Designing a nanobody against a Holliday junction resolvase

The target was a Holliday junction resolvase from Desulfosporosinus, or possibly one domain of it. Enzymes of this kind cut four-way DNA junctions. The site was a largely helical surface bordered by strand and loop segments.

Target sequence: MLITISGRPIPAVRMTGRGKYVKPEAARYLAYKEQIGWLALSQTKEPIINPVSVNVKVFLHGKSSLMGNDGDVDNYLKSALDGCNKIVWLDDRQVNKATVEKIPCRHAKDERMEIEVLEVGE

Starting nanobody: EVQLVESGGGQVETGGSLRLSCQASGSTDDIDLYAWFRQRPGKEREFVATIITFDDSATYGSSVKGRFTISRDNAKSTVYLQMNSLKPEDTAVYYCYALLGYRKSWGQGTQVTVSS

The predicted pose of the binder on its target:
Amino acid sequence: MLITISGRPIPAVRMTGRGKYVKPEAARYLAYKEQIGWLALSQTKEPIINPVSVNVKVFLHGKSSLMGNDGDVDNYLKSALDGCNKIVWLDDRQVNKATVEKIPCRHAKDERMEIEVLEVGE
Amino acid sequence: EVQLVESGGGQVETGGSLRLSCQASGSTDDIDLYAWFRQRPGKEREFVATIITFDDSATYGSSVKGRFTISRDNAKSTVYLQMNSLKPEDTAVYYCYALLGYRKSWGQGTQVTVSS
């Protein structure tokens, strides 16, 4: 299964408190997580109950992006896992292997996240 | 708090086109994303397209990718869904959606009917 999310990838951020407002960085992450979830729902008829292997590619454009000026790889992985959780699989503990990679791209229009999910059947 | 009103639905023949509009009012400056959903007869509501207001990046459900285009006009607080190459299975009530932090807003829906 391959889930492709167009646009600049958004890394996970720490969520704080309940309230009337949400910080802009957190709001962007919440929107991105929702988008991942809807795309996952469109491709997933039922959650996988077996162990899974997850491969995440994060395509980033811009000179400062290549120097790690964006989020850390682990926070991009967390975005992908949070968006898929309880949709593609029932619980994150089913994820036995995960990879994440930042990949430079030549054009801003090519920025995206790719989430590949492989069931570890046997 | 945000109110959403859809328009542009109607009846069209297979292969035709329609453009849906969704007018947002209220606290529209803080909207983080807009989306279109649809509910086909006898089916649950399903995702169609979304646009993130931060960078206008758009993403589509697999059944509409390449045929539908989401866009927006920030000055008018309006989001659009251009629907091309329409098929009978695109017949549904189409709903506009907006996310503002944790708050979710839905429009009333507009009917699209694609005849054979």
């Amino acid at each position: 299964m391959l889930i492709t999310i167009s646009g600049r990838p958004i890394p996970a951020v720490r969520m704080t408190g309940r309230g009337k407002y949400v910080k802009p960085e957190a709001a962007r992450y919440l929107a991105y997580k929702e988008q991942i979830g809807w795309l996952a729902l469109s491709q997933t008829k039922e959650p996988i109950i077996n162990p899974v292997s997850v491969n995440v590619k994060v395509f980033l454009h811009g000179k400062s992006s290549l120097m790690g000026n964006d989020g850390d790889v682990d926070n991009y992985l967390k975005s992908a896992l949070d968006g898929c959780n309880k949709i593609v699989w029932l619980d994150d503990r089913q994820v036995n292997k995960a990879t994440v990679e930042k990949i430079p791209c030549r054009h801003a229009k090519d920025e995206r996240m790719e989430i590949e999910v492989l069931e570890v059947g046997e | 708090e945000v109110q959403l009103v859809e328009s542009g639905g109607g009846q069209v023949e297979t292969g035709g086109s329609l453009r849906l509009s969704c007018q947002a009012s209220g606290s529209t400056d803080d909207i983080d994303l807009y989306a279109w959903f649809r509910q086909r007869p006898g089916k649950e509501r399903e995702f169609v397209a979304t646009i993130i207001t931060f960078d206008d990046s758009a993403t589509y459900g697999s059944s509409v990718k390449g045929r539908f285009t989401i866009s927006r006009d920030n000055a008018k607080s309006t989001v659009y869904l251009q629907m091309n190459s329409l098929k009978p299975e695109d017949t549904a009530v189409y709903y506009c959606y907006a996310l503002l932090g944790y708050r979710k807003s839905w429009g009333q829906g507009t009917q699209v009917t694609v005849s054979s």

Every structure and outcome described here was computed, and none was measured at the bench. Residues are numbered sequentially along each chain, without an antibody numbering scheme.

At the outset, the target's Trp38 lay among the binder's Leu33, Ala35, Phe37, Phe47, Thr50 and Tyr97. The binder's CDR2 loop met target Arg28, Tyr32 and Gln35, while CDR3 reached Val22, Leu30, Ala31 and Glu34. Each mutant was made from, and compared with, the best design so far, called the reference.

Mutant 1. Asp55His, in CDR2, strengthened predicted binding and became the reference. The aspartate had only grazed target Gly7 and Arg8. Histidine rested against both and hydrogen-bonded to the Arg8 backbone, while binder Tyr102 gained contact with target Met15. A largely neutral side chain may have settled against this loop more easily than a carboxylate, despite the nearby arginine.

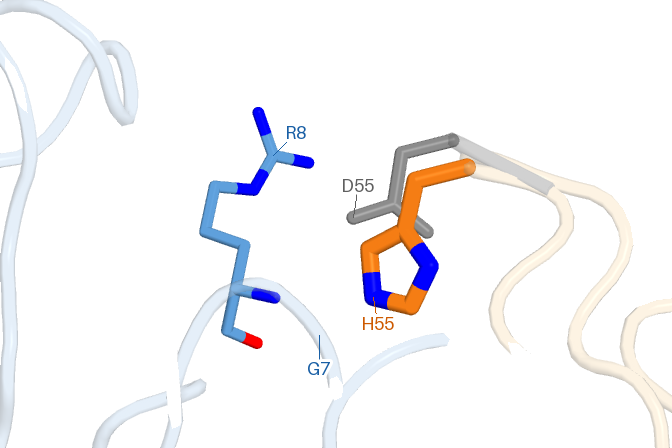
Asp55His beside target Gly7 and Arg8, with the old side chain gray, the new one orange and target residues blue, as in all close-ups. Dashes in these pictures mark polar contacts in a single prediction; the description keeps to bonds found in a majority of the models.

Mutant 2. With His55Ile, the modelled interaction was about as strong as before, and histidine stayed. Isoleucine gave up Gly7 and the backbone hydrogen bond, lying instead against target Arg8 and Tyr32. Elsewhere, binder Ser57 gained a hydrogen bond to target Gln35, while Tyr97 and Lys104 lost their polar links to target Glu34. These gains and losses may have cancelled.

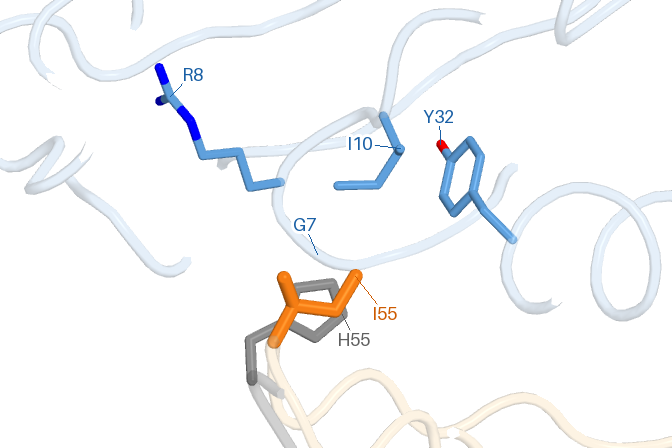
His55Ile with target Gly7, Arg8, Ile10 and Tyr32.

Mutant 3. Tyr102Asp, in CDR3, ranked about level with the reference and was not kept. The tyrosine had covered target Met15, Val22 and Leu30. Aspartate retained only Val22 but hydrogen-bonded to the backbone of Gly19, which binder Arg103 now also touched. Polar contact apparently could stand in for some hydrophobic contact here.

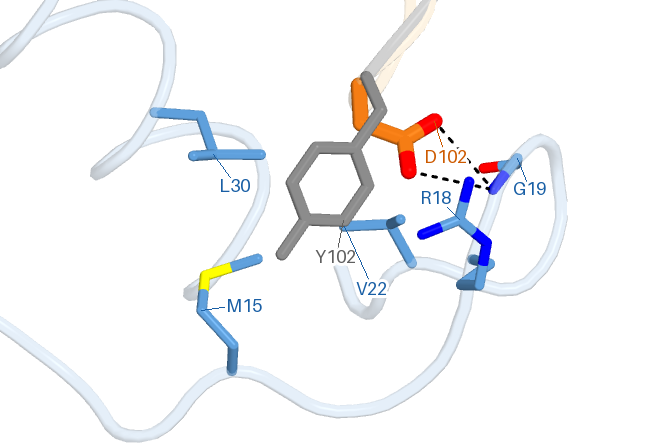
Tyr102Asp among target Met15, Arg18, Gly19, Val22 and Leu30.

Mutant 4. Leu99Ile, also in CDR3, weakened predicted binding and was dropped. Leucine had sat against target Ala31, whereas isoleucine met Glu34. Branching closer to the backbone probably cost it a snug nonpolar partner and left it beside a charged one.

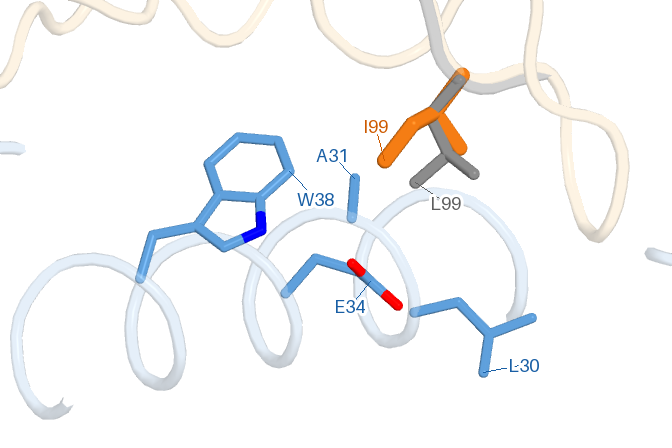
Leu99Ile with target Leu30, Ala31, Glu34 and Trp38.

Mutant 5. Tyr97Gly made little difference to the ranking, so the CDR3 tyrosine remained. It had hydrogen-bonded to target Glu34 and leaned on Trp38, and glycine did neither. Binder Thr50 meanwhile traded packing against target Gln35 for a hydrogen bond. Trp38 presumably had enough other neighbours to spare this ring.

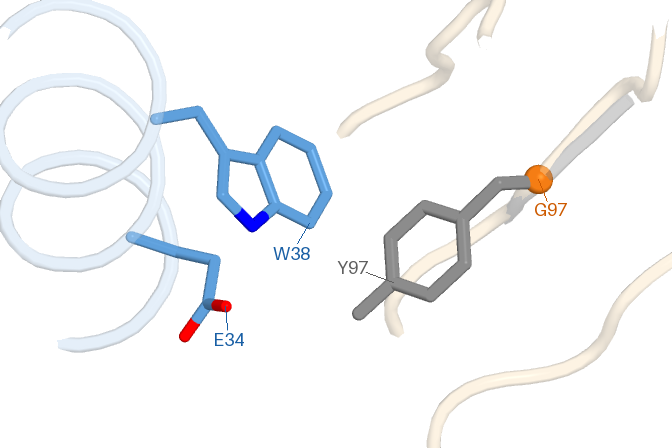
Tyr97Gly beside target Glu34 and Trp38.

Mutant 6. Predicted binding was essentially unchanged by Tyr102Phe, and the reference stood. Phenylalanine covered target Met15, Val22 and Leu30 just as tyrosine had, suggesting that the hydroxyl added little. The links from binder Tyr97 and Lys104 to target Glu34 disappeared again, without evident cost.

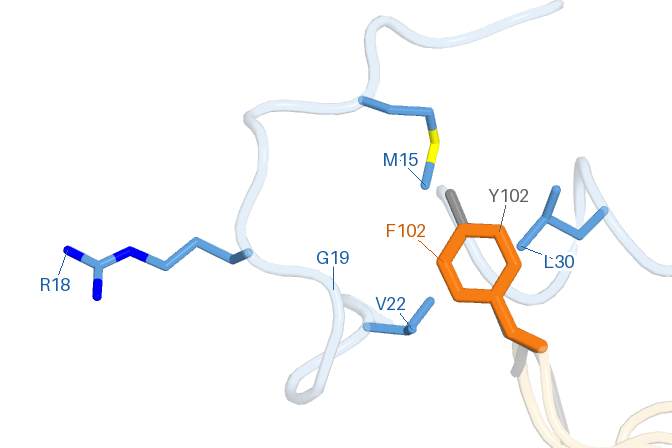
Tyr102Phe among target Met15, Arg18, Gly19, Val22 and Leu30.

Mutant 7. Ile52Leu, in CDR2, made the modelled interaction stronger and was carried forward. Isoleucine had touched target Tyr32 and Gln35; leucine kept Gln35 and exchanged Tyr32 for Ala31. As at position 99, leucine's shape seemed to suit the helix surface around that small alanine. The gain came despite losing the Tyr97 hydrogen bond and Lys104 salt bridge to target Glu34.

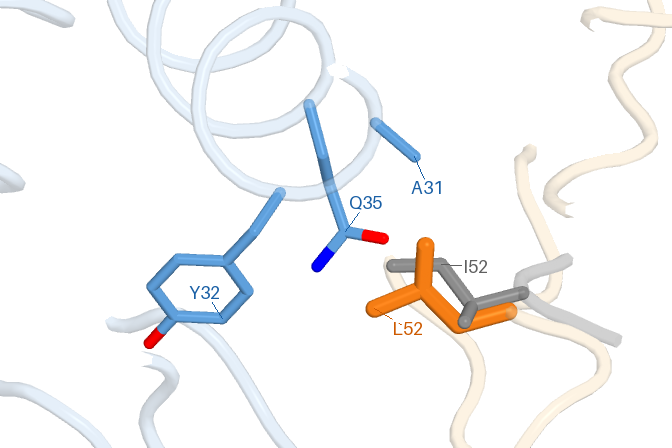
Ile52Leu with target Ala31, Tyr32 and Gln35.

Mutant 8. Ala35Lys in CDR1, together with Phe54Leu in CDR2, ranked far worse and was discarded. In the reference, Ala35 touched target Trp38, and Phe54 lay against Ile10 and Arg28. The mutant could not be placed reliably on the target. A long, charged lysine may have crowded the tryptophan, or leucine may have replaced the ring poorly; the two effects could not be separated.

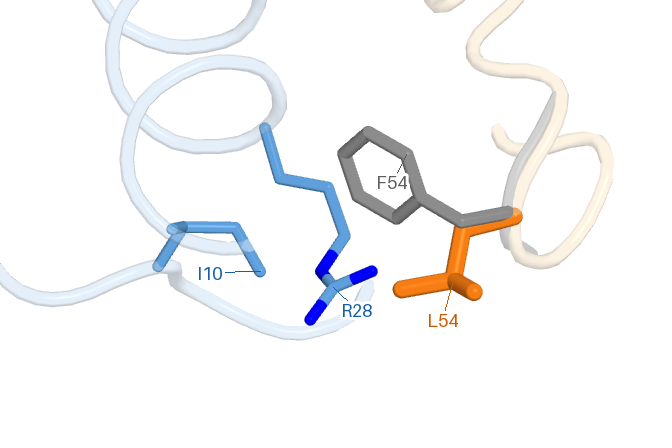
Phe54Leu near target Ile10 and Arg28, with the mutant laid onto the earlier design's pose.

Mutant 9. His55Asn, paired with Leu100Arg in CDR3, gave stronger predicted binding, and both entered the reference. Asparagine only brushed target Gly7 and Arg8, losing histidine's hydrogen bond, and neither residue at position 100 held a lasting contact. Elsewhere, binder Asp32 reached target Arg28, Phe47 reached Ser42, and Leu33 moved from Trp38 to Gln35. Binder Tyr97 left Trp38, and Thr59 lost its hydrogen bond to Gln35. These contacts did not clearly explain the gain, and neither substitution could be credited alone.

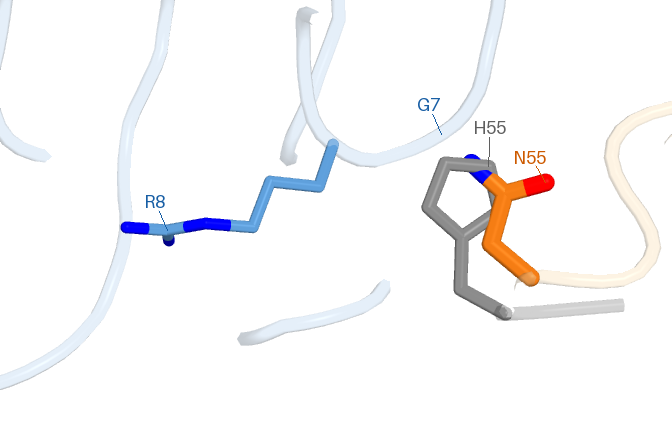
His55Asn beside target Gly7 and Arg8.

Mutant 10. Asn55Trp ranked worse, so asparagine stayed. Tryptophan made fuller contact, lying against target Arg8 and Ile10, and binder Leu33 and Ala35 regained Trp38. However, binder Asp32 lost Arg28, Phe47 lost Ser42, and Thr50 lost a hydrogen bond to Gln35. The bulky ring may have nudged the binder into a less favorable seat.

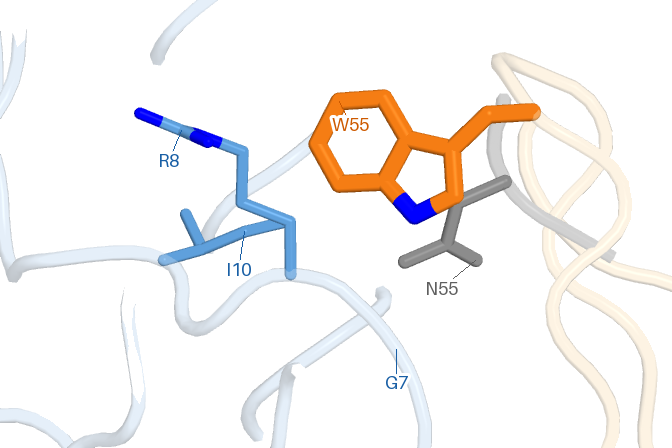
Asn55Trp with target Gly7, Arg8 and Ile10.

Mutant 11. The CDR3 substitution Lys104Gly weakened the modelled interaction and was set aside. By now the lysine only skimmed target Glu34, and glycine made no consistent contact. So small a loss hardly explained the result. Glycine may have loosened the loop, or the positive charge may have helped at a distance.

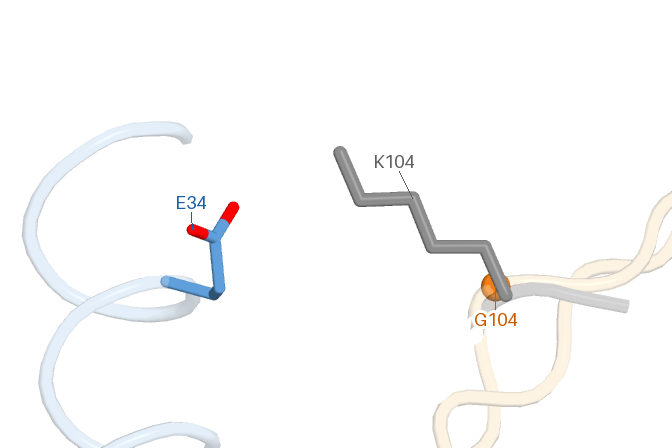
Lys104Gly near target Glu34.

Mutant 12. Ala58Ile, in CDR2, left predicted binding about where it was and was not adopted. Alanine had lain just within reach of target Ser6 and Gln35. Isoleucine hydrogen-bonded to Ser6 through its own backbone, and binder Asn55 gained a bond to the Arg8 backbone. The larger side chain itself apparently found little to do.

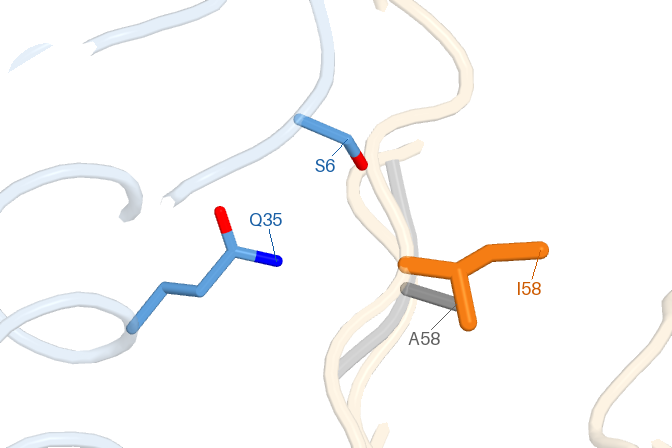
Ala58Ile beside target Ser6 and Gln35.

Mutant 13. Predicted binding became far weaker with Phe54Asn, and phenylalanine was retained. The ring had spanned target Ile10 and Arg28, whereas asparagine reached only Arg28. Binder Ser57 also lost a hydrogen bond to target Ser6. A broad nonpolar face probably suited the isoleucine and the arginine's long stem as a small amide could not. This fitted mutant 8 without settling its cause.

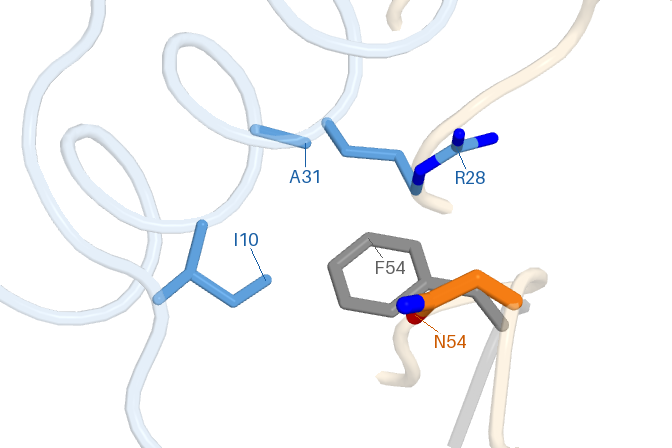
Phe54Asn with target Ile10, Arg28 and Ala31.

Mutant 14. Ser57Leu, in CDR2, ranked far worse and was rejected. The serine had hydrogen-bonded to the backbone and side chain of target Ser6, and had engaged Gln35 through both its hydroxyl and its own backbone. Leucine lost all of this and merely rested on Gly7. This polar junction between strand and helix seemed ill suited to a bulky hydrocarbon.

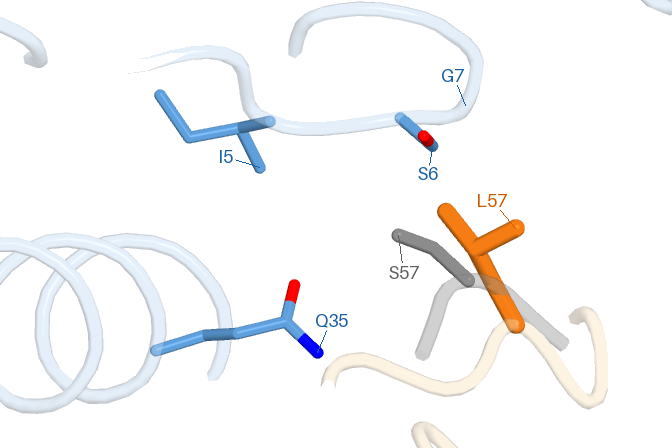
Ser57Leu among target Ile5, Ser6, Gly7 and Gln35.

Mutant 15. Combining Leu33Phe in CDR1 with Tyr102Arg made predicted binding much weaker, and neither was kept. Leu33 had fitted against target Ala31 and Gln35, and Tyr102 against Met15, Val22 and Leu30. No dependable arrangement of the complex emerged. Since position 102 had tolerated aspartate and phenylalanine, crowding at position 33 was plausible, but arginine could also have been responsible.

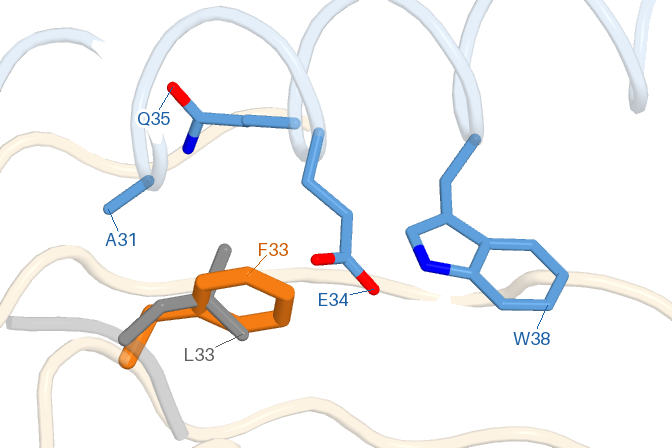
Leu33Phe with target Ala31, Glu34, Gln35 and Trp38.

Mutant 16. Thr59Gln, in CDR2, strengthened the modelled interaction and became the reference. Threonine had touched target Gln35 and Leu39. Glutamine left Leu39, lay along Ile5, Ser6 and Gln35, and hydrogen-bonded to both Gln35 and the Ser6 backbone. Its longer reach and amide tip probably let it bridge strand and helix. Binder Leu33 and Ala35 also returned to Trp38, while Asp32 lost Arg28.

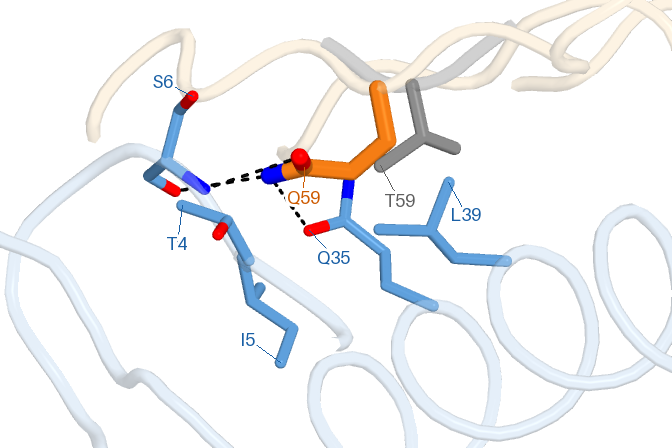
Thr59Gln among target Thr4, Ile5, Ser6, Gln35 and Leu39.

That last mutant was the best overall, carrying Ile52Leu, Asp55Asn (by way of histidine), Thr59Gln and Leu100Arg. It ranked far better than the starting nanobody, and its interface was predicted with confidence.

Final nanobody: EVQLVESGGGQVETGGSLRLSCQASGSTDDIDLYAWFRQRPGKEREFVATILTFNDSAQYGSSVKGRFTISRDNAKSTVYLQMNSLKPEDTAVYYCYALRGYRKSWGQGTQVTVSS

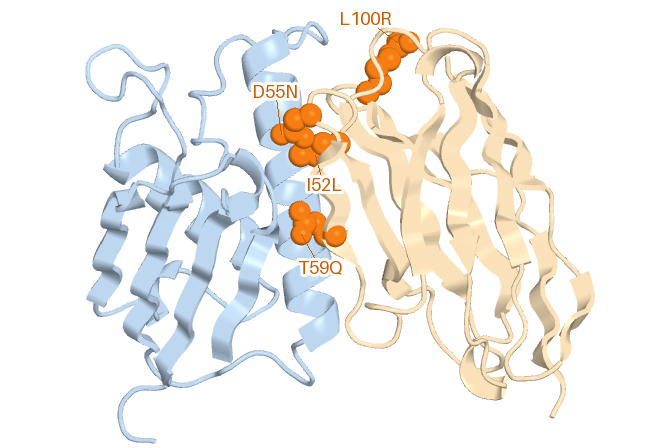
The final complex, with the target pale blue, the binder pale orange and side chains that differ from the start as orange spheres.

The predictions favored a binder that surrounded target Trp38 with mostly nonpolar side chains, supplied by Leu33, Ala35, Phe37, Phe47 and Thr50, although Tyr97 appeared dispensable. Around target Ala31, they preferred leucine to isoleucine at both binder positions 52 and 99. They favored an aromatic ring at 54 against target Ile10 and Arg28. Between target Ser6 and Gln35 they favored hydrogen-bonding residues, a small serine at 57 and a longer glutamine at 59. Position 55 did best with a neutral, medium-sized side chain, while 58 and 102 were more forgiving.

The substitutions to avoid, by these predictions, were a small polar residue at 54, a bulky hydrophobe at 57, tryptophan at 55 and glycine at 104, even though the salt bridge to target Glu34 was expendable. Enlarging positions 33 and 35 was also suspect, but had been tried only alongside other substitutions.